Side-chain preferences of an antibody Fv against a DUF3277 domain-containing protein

Target, a DUF3277 domain-containing protein from Pseudomonadota: MELTHVIVPKTSIGGVTIGENISKVQARLSGRYKTENGAHSLTIENGLITAYHDADGIISALSCNADFKGNFENRLWPGMTVADVLKHSRQQVAWSGFVQIDQISGVGLSLPEECDDFDALTDHLDLDFVFNELWVYVF

Starting Fv: VH: QVQLVQSGAEVKKPGSSVKVSCKASGYNVIFSIISWVRQAPGQGLEWIGGIFFYTESPNYNAKFQGRVTITVDKSTTTAYMELSSLRSEDTAVYFCARARAGSNTLYFRVWGQGTTVTVSS VL: DIQMTQSPSSLSASVGDRVTITCKASQSINNKLAWYQQKPGKAPKFLIYAASTRASGVPDRFSGSGSGTDFTLTISSLQPEDFATYFCQQYYSDTLTFGQGTKLEIK

Co-folded model of the target and the binder:
């Protein structure tokens, strides 16, 4: 089973899907992709995709790093710059440690820990700053 | 900014249990790992375990496995650590501390004020 | 578990001195090391992560270095507010461990 290049808000990254059990995901990726179990997560290909799960192994959030080739509607992808975000959106807000664009819930770019709020995206970040991580979650 | 406010001091007898709360306030609480770290008088820091708020998935130091339960209440953004079968050696200040969820990110930018637990007969 | 050994356990120094504190891991932890400062009766204060990256607001006189098993925290010119206990912490493993602490006292 190959990972796809699609990000779906509230739902999936690369075909890894919220609501799935990590054992089922591991089984179907076995032999093609490196996977590693952590205390809170299943890491695929050294963090290309990471699935965050409960004690029963049920996935409720996902992240991907800048090596992931997928995107959401050619508007959000890991590895985009502040300039890219401004080009591909009309509104940018801080929400729970993420940049959300255009009131689209369930997907966001990770803000630096020092940057938990802003009035404008450029208040604390230069145009060439790179967002290295994108998350999908149910809110 | 994220703040962690802990419950007040506790005096307990050996064999009993204590439950310490850690209320998180601020914008990024849901995507946080809240860890518990204790410090006996005049001693260093000892990690007890932690929990990812969002998934409610705990991780425990094997030393405390079987005696400790870490939980969260997402509606009140509060984490709890319950330690059972208390002994005098459990006398310590118990801190909660926050790290961002992710791979290899378990360092603690924000700490609670600490809760003193005294175990004496 | 990964054991973290600090040295010295304590030291005395004067304002203006250069101080070096070491932290040794029982196995390679790459650069997954943090440093904290703690004053009596207070929670630890975050200083450094990734062995050498200072947290926001930490003065330039604090620097960290090292990779693998051997790490140092250096305070280039001690100030009165720097007298405290310092802890290293590894986060390479899911089981987190701290060094035993180094108490820095005024001479």
């Amino acid at each position: 089973m190959e990972l796809t290049h699609v990000i779906v808000p509230k739902t999936s990254i690369g075909g890894v899907t919220i609501g799935e059990n990590i054992s089922k995901v591991q089984a179907r990726l076995s032999g093609r992709y490196k996977t590693e179990n952590g205390a809170h997560s299943l890491t695929i290909e050294n963090g290309l995709i990471t699935a965050y799960h409960d004690a029963d192994g049920i996935i409720s959030a996902l992240s991907c790093n800048a090596d992931f080739k997928g995107n959401f509607e050619n508007r959000l992808w890991p590895g985009m710059t502040v300039a890219d975000v401004l080009k591909h959106s009309r509104q940018q807000v801080a929400w729970s440690g993420f940049v959300q664009i255009d009131q689209i819930s369930g997907v966001g770019l990770s803000l630096p820990e020092e940057c938990d709020d802003f009035d404008a995206l450029t208040d604390h970040l230069d145009l060439d700053f790179v967002f290295n991580e994108l998350w999908v979650y149910v809110f | 900014q994220v703040q962690l406010v802990q419950s007040g001091a506790e005096v307990k007898k050996p064999g009993s249990s204590v439950k310490v709360s850690c209320k998180a306030s601020g914008y990024n609480v849901i995507f946080s790992i809240i860890s518990w770290v204790r410090q006996a008088p005049g001693q260093g820091l000892e990690w007890i375990g932690g929990i990812f708020f969002y998934t409610e998935s705990p991780n425990y130091n094997a030393k405390f496995q079987g005696r400790v339960t870490i939980t969260v209440d997402k509606s009140t953004t509060t984490a709890y650590m319950e330690l059972s079968s208390l002994r005098s050696e459990d006398t310590a200040v118990y801190f909660c501390a926050r790290a961002r969820a992710g791979s290899n990110t378990l360092y603690f930018r924000v700490w609670g004020q600490g809760t003193t637990v005294t175990v004496s007969s | 578990d990964i054991q973290m050994t600090q040295s010295p356990s304590s030291l005395s120094a004067s304002v203006g001195d250069r101080v070096t504190i070491t932290c040794k891991a029982s196995q390679s932890i790459n650069n997954k090391l943090a440093w904290y400062q703690q004053k009596p009766g207070k929670a630890p204060k975050f200083l450094i992560y990734a062995a050498s990256t200072r947290a926001s607001g930490v003065p330039d006189r604090f620097s960290g270095s090292g990779s693998g098993t051997d790490f140092t925290l250096t305070i280039s010119s001690l100030q009165p507010e720097d007298f405290a206990t310092y802890f290293c912490q590894q986060y390479y493993s899911d089981t987190l461990t701290f060094g035993q602490g180094t108490k820095l006292e005024i001479k």

The site spans strands and loops of the target. CDR-H1 sits against W95, S96, F98 and W135, CDR-H2 covers H40, Y52 and F139, and CDR-H3 reaches W135 and the acidic E113. Binder residues carry H: or L: for the heavy or light chain, and unprefixed residues belong to the target. Numbering is sequential along each chain. All structures and outcomes here are model predictions, not experimental results.

1. Introducing H:S103Y is predicted to raise binding over the starting design. The serine, in CDR-H3, has no consistent contact with the target, whereas the tyrosine lies against T43, N46 and G47. The likely benefit is reach, since a large ring can cover surface that a serine is too short to touch. This variant becomes the current lead.

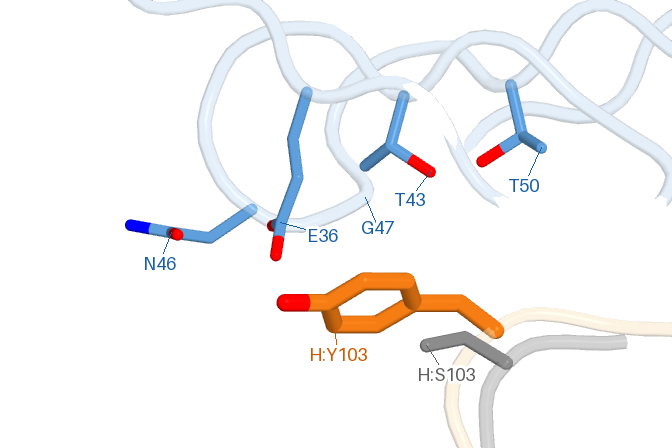
H:S103Y near E36, T43, N46, G47 and T50, with the old side chain in gray, the new one in orange and target residues in blue. Dashes in these pictures mark polar contacts in a single prediction; the text goes by what most predictions agree on, which may be fewer bonds.

2. Carrying H:S57N, the binder forms a modelled interaction that is stronger than that of the current lead. This CDR-H2 position keeps its backbone hydrogen bond to H40, and the asparagine also bonds to the backbone of H53 and rests against D54. The somewhat larger side chain probably fits this edge of the site more fully, though the roles of bonding and packing cannot be separated here. The substitution is carried forward.

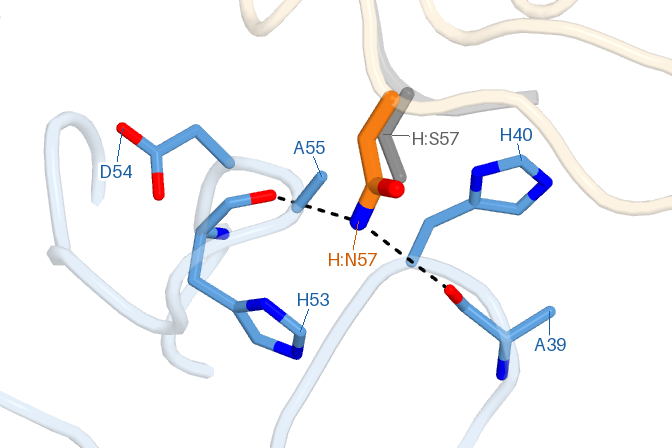
H:S57N beside target residues H40, H53 and D54.

3. H:Y54V leaves the Fv a weaker binder in the prediction. The CDR-H2 tyrosine hydrogen bonds to the backbones of S60 and V138 while touching S60, A61, Y137 and F139. Valine retains only the F139 contact. A short, beta-branched side chain seems a poor match for this broad patch, and the tyrosine stays.

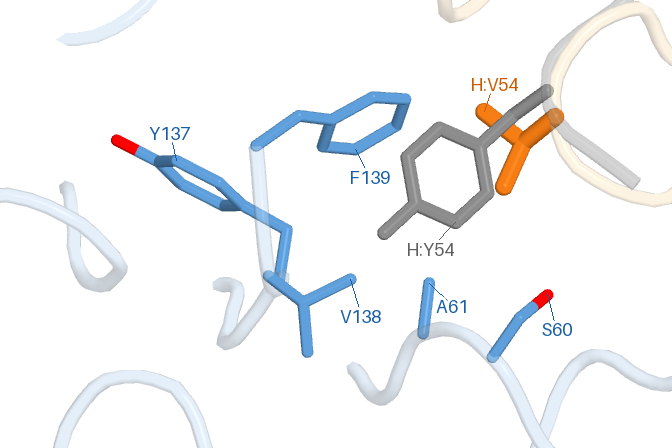
H:Y54V with target residues S60, A61, Y137, V138 and F139.

4. Judged against the current lead, the H:F31I+L:D94I variant's predicted hold on the target is neither firmer nor looser. In CDR-H1, isoleucine keeps F98 and W135, gives up W95, S96 and Y137, and picks up F139. In CDR-L3, isoleucine still touches G38 and A39 but cannot make the aspartate's hydrogen bond to the A39 backbone. Elsewhere, H:R100 gains a bond to S110, while H:N28 loses S96 and H:Y54 loses its bond to V138. Gains and losses may cancel, and neither substitution is kept.

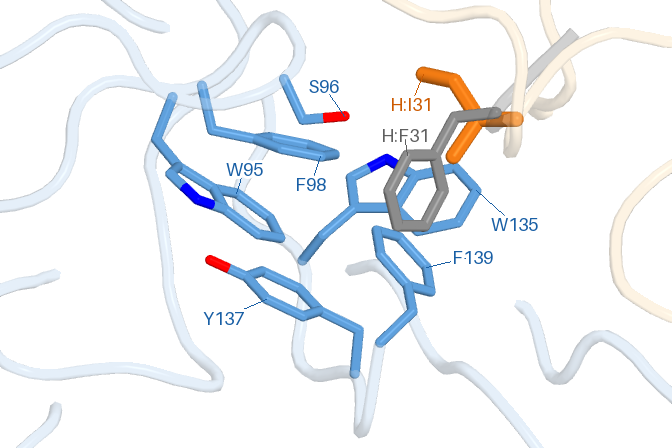
H:F31I among target residues W95, S96, F98, W135, Y137 and F139.

5. Against the target, the H:A101G variant is expected to perform worse than the current lead. The alanine's methyl group, in CDR-H3, rests on W135, and glycine hardly reaches that ring. Losing this small hydrophobic contact is a plausible cause, and glycine may also make the loop more flexible. Alanine is retained.

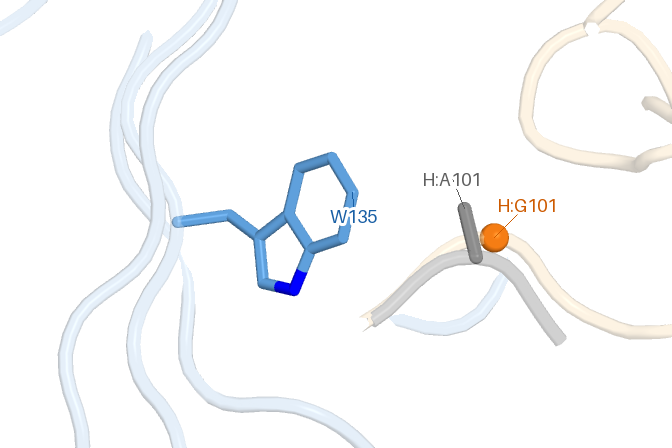
H:A101G next to target residue W135.

6. Introducing H:I51L+H:G102D is predicted to lower binding sharply. In CDR-H2, either residue at H:51 only grazes H40. In CDR-H3, the glycine just brushes Y52, E133 and W135, while aspartate puts a negative charge close to that of E133. Repulsion is a reasonable suspect, but the pair does not isolate it from crowding or from an effect of the leucine. Both substitutions are dropped.

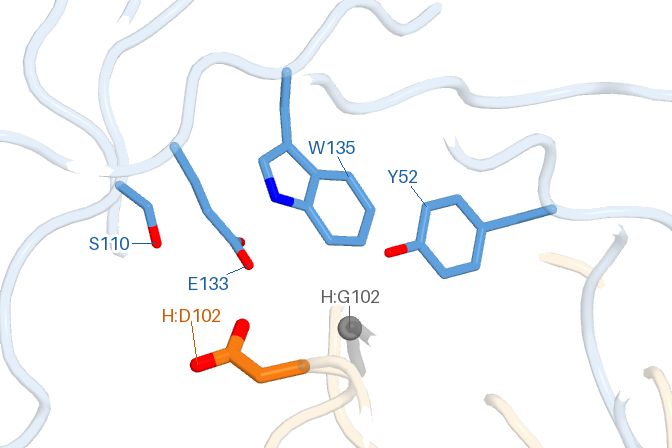
H:G102D with target residues Y52, S110, E133 and W135.

7. Carrying H:G102L, the binder forms a computed interaction that is much weaker than that of the current lead. Leucine makes fuller contact with W135 than glycine does, and H:F31 gains F139, but H:A101 comes off W135 and H:Y103 comes off G47. No charge is added, so the trouble seems to be a side chain that displaces its loop neighbours. Glycine stays.

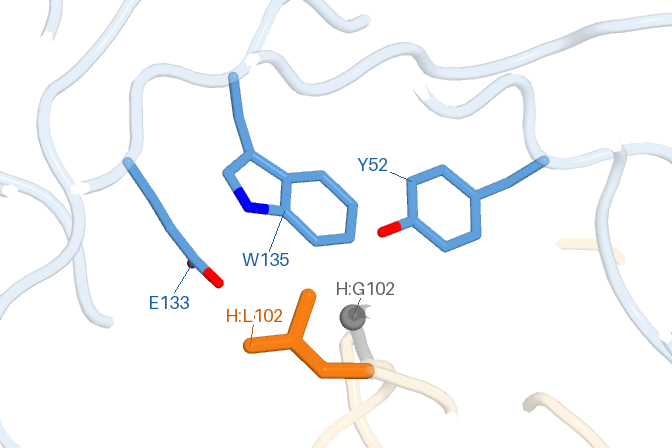
H:G102L beside target residues Y52, E133 and W135.

8. H:G102I leaves the Fv a far weaker binder, as modelled. Where glycine skims Y52, E133 and W135, isoleucine skims only E133. H:R100 gains hydrogen bonds to the backbones of G97 and P112, yet H:A101 again loses W135, and H:Y103 loses N46 and G47. Together with the aspartate and leucine results, this suggests that the loop needs glycine's small size or its unusual backbone freedom. The current lead is unchanged.

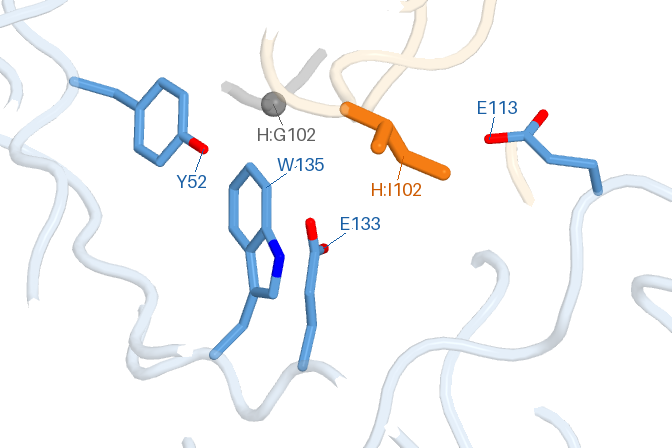
H:G102I near target residues Y52, E113, E133 and W135.

9. Compared with the current lead, the H:Y27K variant's predicted hold is about as firm. The CDR-H1 tyrosine lies against D116, whereas lysine lies against D117 and forms a salt bridge with it. A positive charge suits this acidic stretch, but charged groups must shed water to pair, which may explain the even trade. The lysine is not adopted.

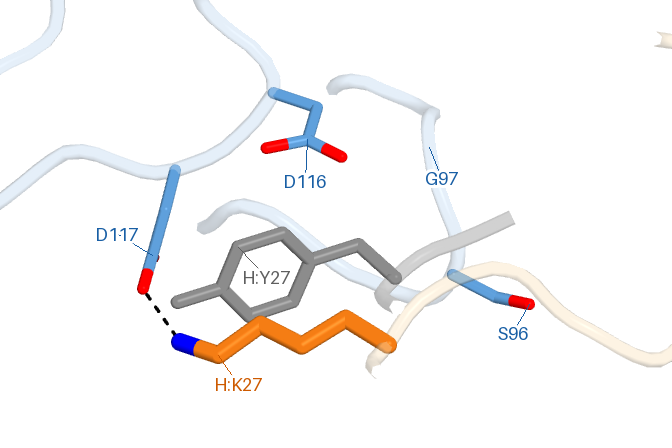
H:Y27K with target residues S96, G97, D116 and D117.

10. The H:N57P variant performs far worse than the current lead in the prediction. Proline keeps the backbone hydrogen bond to H40 and the contact with D54, but the bond to the H53 backbone goes, as does the packing of L:D94 against A39. These modest changes do not readily explain so large a drop. Proline's ring restricts the backbone and may strain CDR-H2. Asparagine remains.

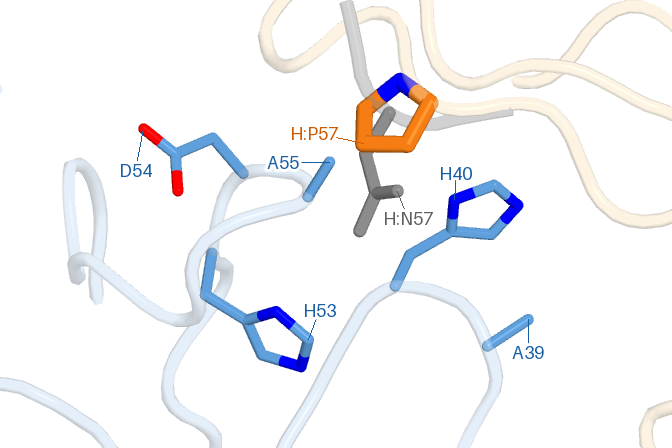
H:N57P near target residues A39, H40, H53 and D54.

11. Introducing H:F31W+H:F53I is expected to raise binding. Tryptophan keeps the phenylalanine's contacts with S96, F98, W135 and Y137, exchanges W95 for F139, and hydrogen bonds to S96 and its backbone. In CDR-H2, neither residue at H:53 has a lasting target contact. H:Y27 gains a bond to the S96 backbone, while H:Y54 loses its bond to V138 and H:R109 its salt bridge with E113. A large ring with a hydrogen bond donor plausibly suits this aromatic patch, although neither substitution is tested alone. Both join the current lead.

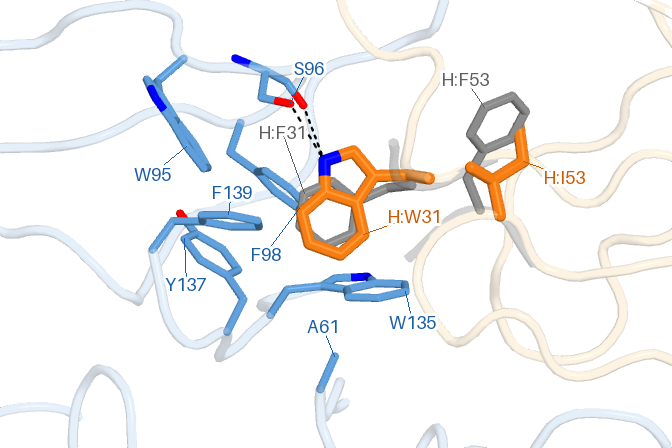
H:F31W+H:F53I with target residues W95, S96, F98, W135, Y137 and F139.

12. With H:N28L+H:F52I, the binder's modelled interaction is much weaker than that of the current lead. In CDR-H1, leucine keeps the asparagine's contact with G97 but loses S96. In CDR-H2, phenylalanine spans H40, Y52 and W135, while isoleucine reaches only H40. H:W31 gains A61 and H:R109 regains its salt bridge with E113. The lost aromatic packing may be what outweighs these gains, though either substitution could contribute. Neither is kept.

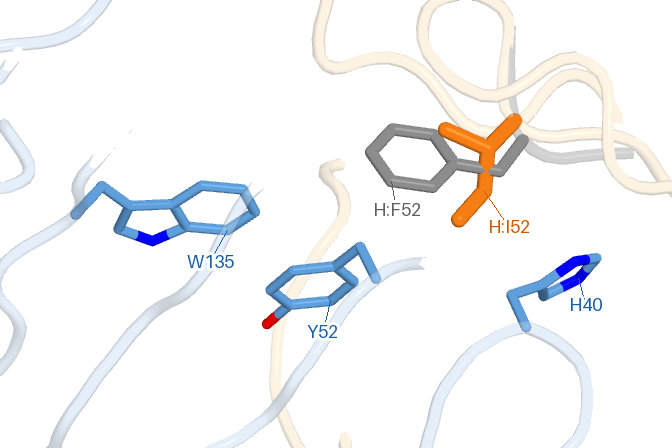
H:F52I beside target residues H40, Y52 and W135.

13. H:Y54L+H:A99S leaves the Fv an about equally good binder by prediction. Leucine keeps F139 but gives up the tyrosine's packing on S60 and A61 and its bond to the S60 backbone. H:99, in CDR-H3, has no regular target contact either way. H:N28 bonds to D116 and leaves G97, H:R109 pairs with E113, H:Y27 loses its bond to W95, and H:F52 loses W135. Valine at H:54 also touches only F139 yet fares worse, so direct contacts do not explain the difference. Leucine's shape, the accompanying serine or the changed background could be responsible. The current lead stands.

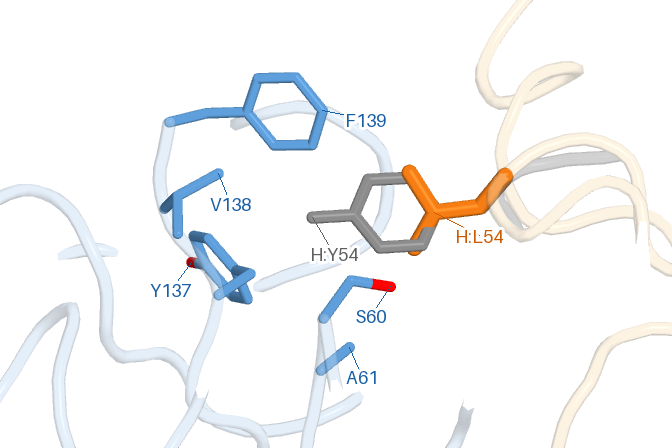
H:Y54L among target residues S60, A61, Y137, V138 and F139.

14. Judged against the current lead, the H:Y27H+H:N57V variant's computed hold is neither firmer nor looser. The tyrosine now bonds to the backbones of A94, W95 and S96 and touches W95, S96 and D116, whereas histidine touches just D116 and D117. Valine keeps the backbone bond to H40 and the D54 contact without bonding to H53, and H:F52 loses W135. Unless the substitutions offset each other, the H53 bond looks dispensable, pointing to packing as asparagine's advantage and backbone strain as proline's problem. The pair is not carried forward.

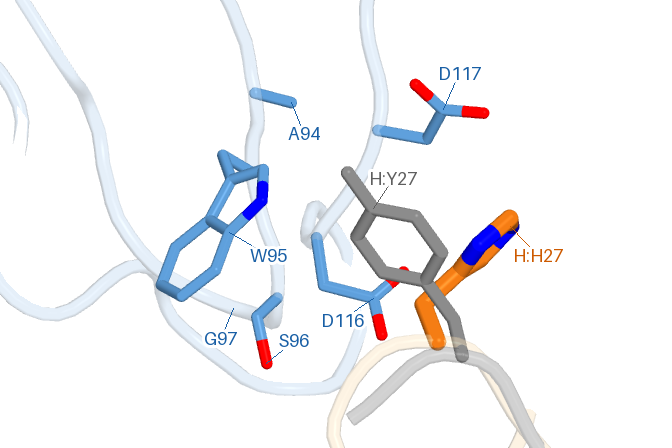
H:Y27H with target residues A94, W95, S96, D116 and D117.

15. Against the target, the H:F52V variant is predicted to perform far worse than the current lead. Valine holds on to H40 but loses Y52 and W135. H:W31 gains A61, while H:Y27 loses its bonds to W95 and S96 and its packing on S96. This single substitution supports a need for the ring at H:52. Since its W135 contact disappears without a net penalty in trials 13 and 14, reaching Y52 may be the more important part. Phenylalanine stays.

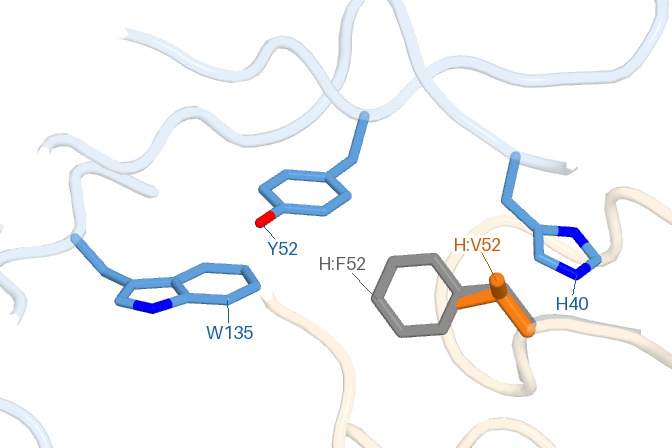
H:F52V next to target residues H40, Y52 and W135.

16. Introducing H:A101M lowers predicted binding. Alanine touches only W135, while methionine touches H40, Y52 and W135, so the added contacts do not account for the result. H:F52 uses those same target residues, and a long, flexible side chain may crowd that space or pay a cost to become ordered. With glycine also worse, a methyl group appears the best fit of those tried, and alanine is kept.

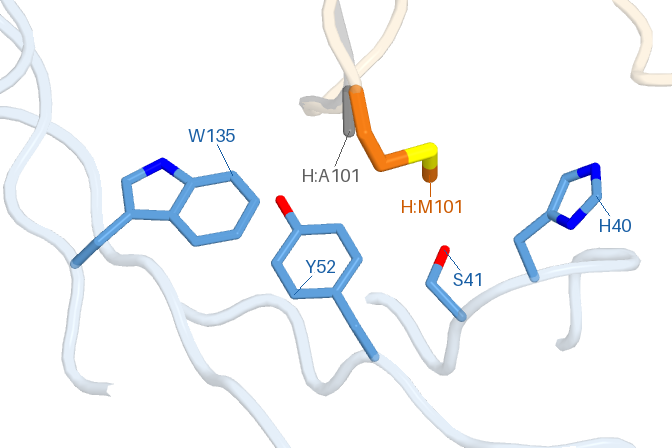
H:A101M with target residues H40, S41, Y52 and W135.

The best design overall is the one from trial 11, which carries H:F31W+H:F53I+H:S57N+H:S103Y. It is predicted to bind far better than the start, and its interface is modelled with confidence.

Final Fv: VH: QVQLVQSGAEVKKPGSSVKVSCKASGYNVIWSIISWVRQAPGQGLEWIGGIFIYTENPNYNAKFQGRVTITVDKSTTTAYMELSSLRSEDTAVYFCARARAGYNTLYFRVWGQGTTVTVSS VL: DIQMTQSPSSLSASVGDRVTITCKASQSINNKLAWYQQKPGKAPKFLIYAASTRASGVPDRFSGSGSGTDFTLTISSLQPEDFATYFCQQYYSDTLTFGQGTKLEIK

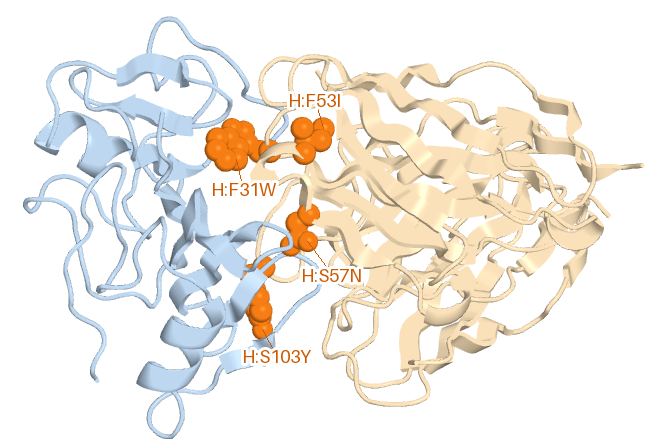
The whole final complex, with the target in pale blue, the binder in pale orange and the side chains that differ from the start as orange spheres.

For this target, the predictions favor an interface carried mainly by heavy-chain aromatics. They prefer phenylalanine at H:52 against H40, Y52 and W135, and tyrosine at H:103 against T43, N46 and G47. Tryptophan at H:31, tested together with isoleucine at H:53, covers the patch around S96, F98 and W135. At H:54, tyrosine suits the surface by S60 and F139, with leucine tolerated in one pairing.

Between these large residues, the predictions favor small ones: alanine at H:101 against W135, and glycine at H:102. H:57 does well with asparagine beside D54 and accepts valine in one pairing. H:27 and L:94 look more permissive, though the variants tried there bring no gain.

The changes to avoid are smaller aliphatic residues at H:52, valine at H:54, proline at H:57, glycine or methionine at H:101, and bulky or acidic side chains at H:102. Around W135 in particular, extra contact does not by itself improve predicted binding.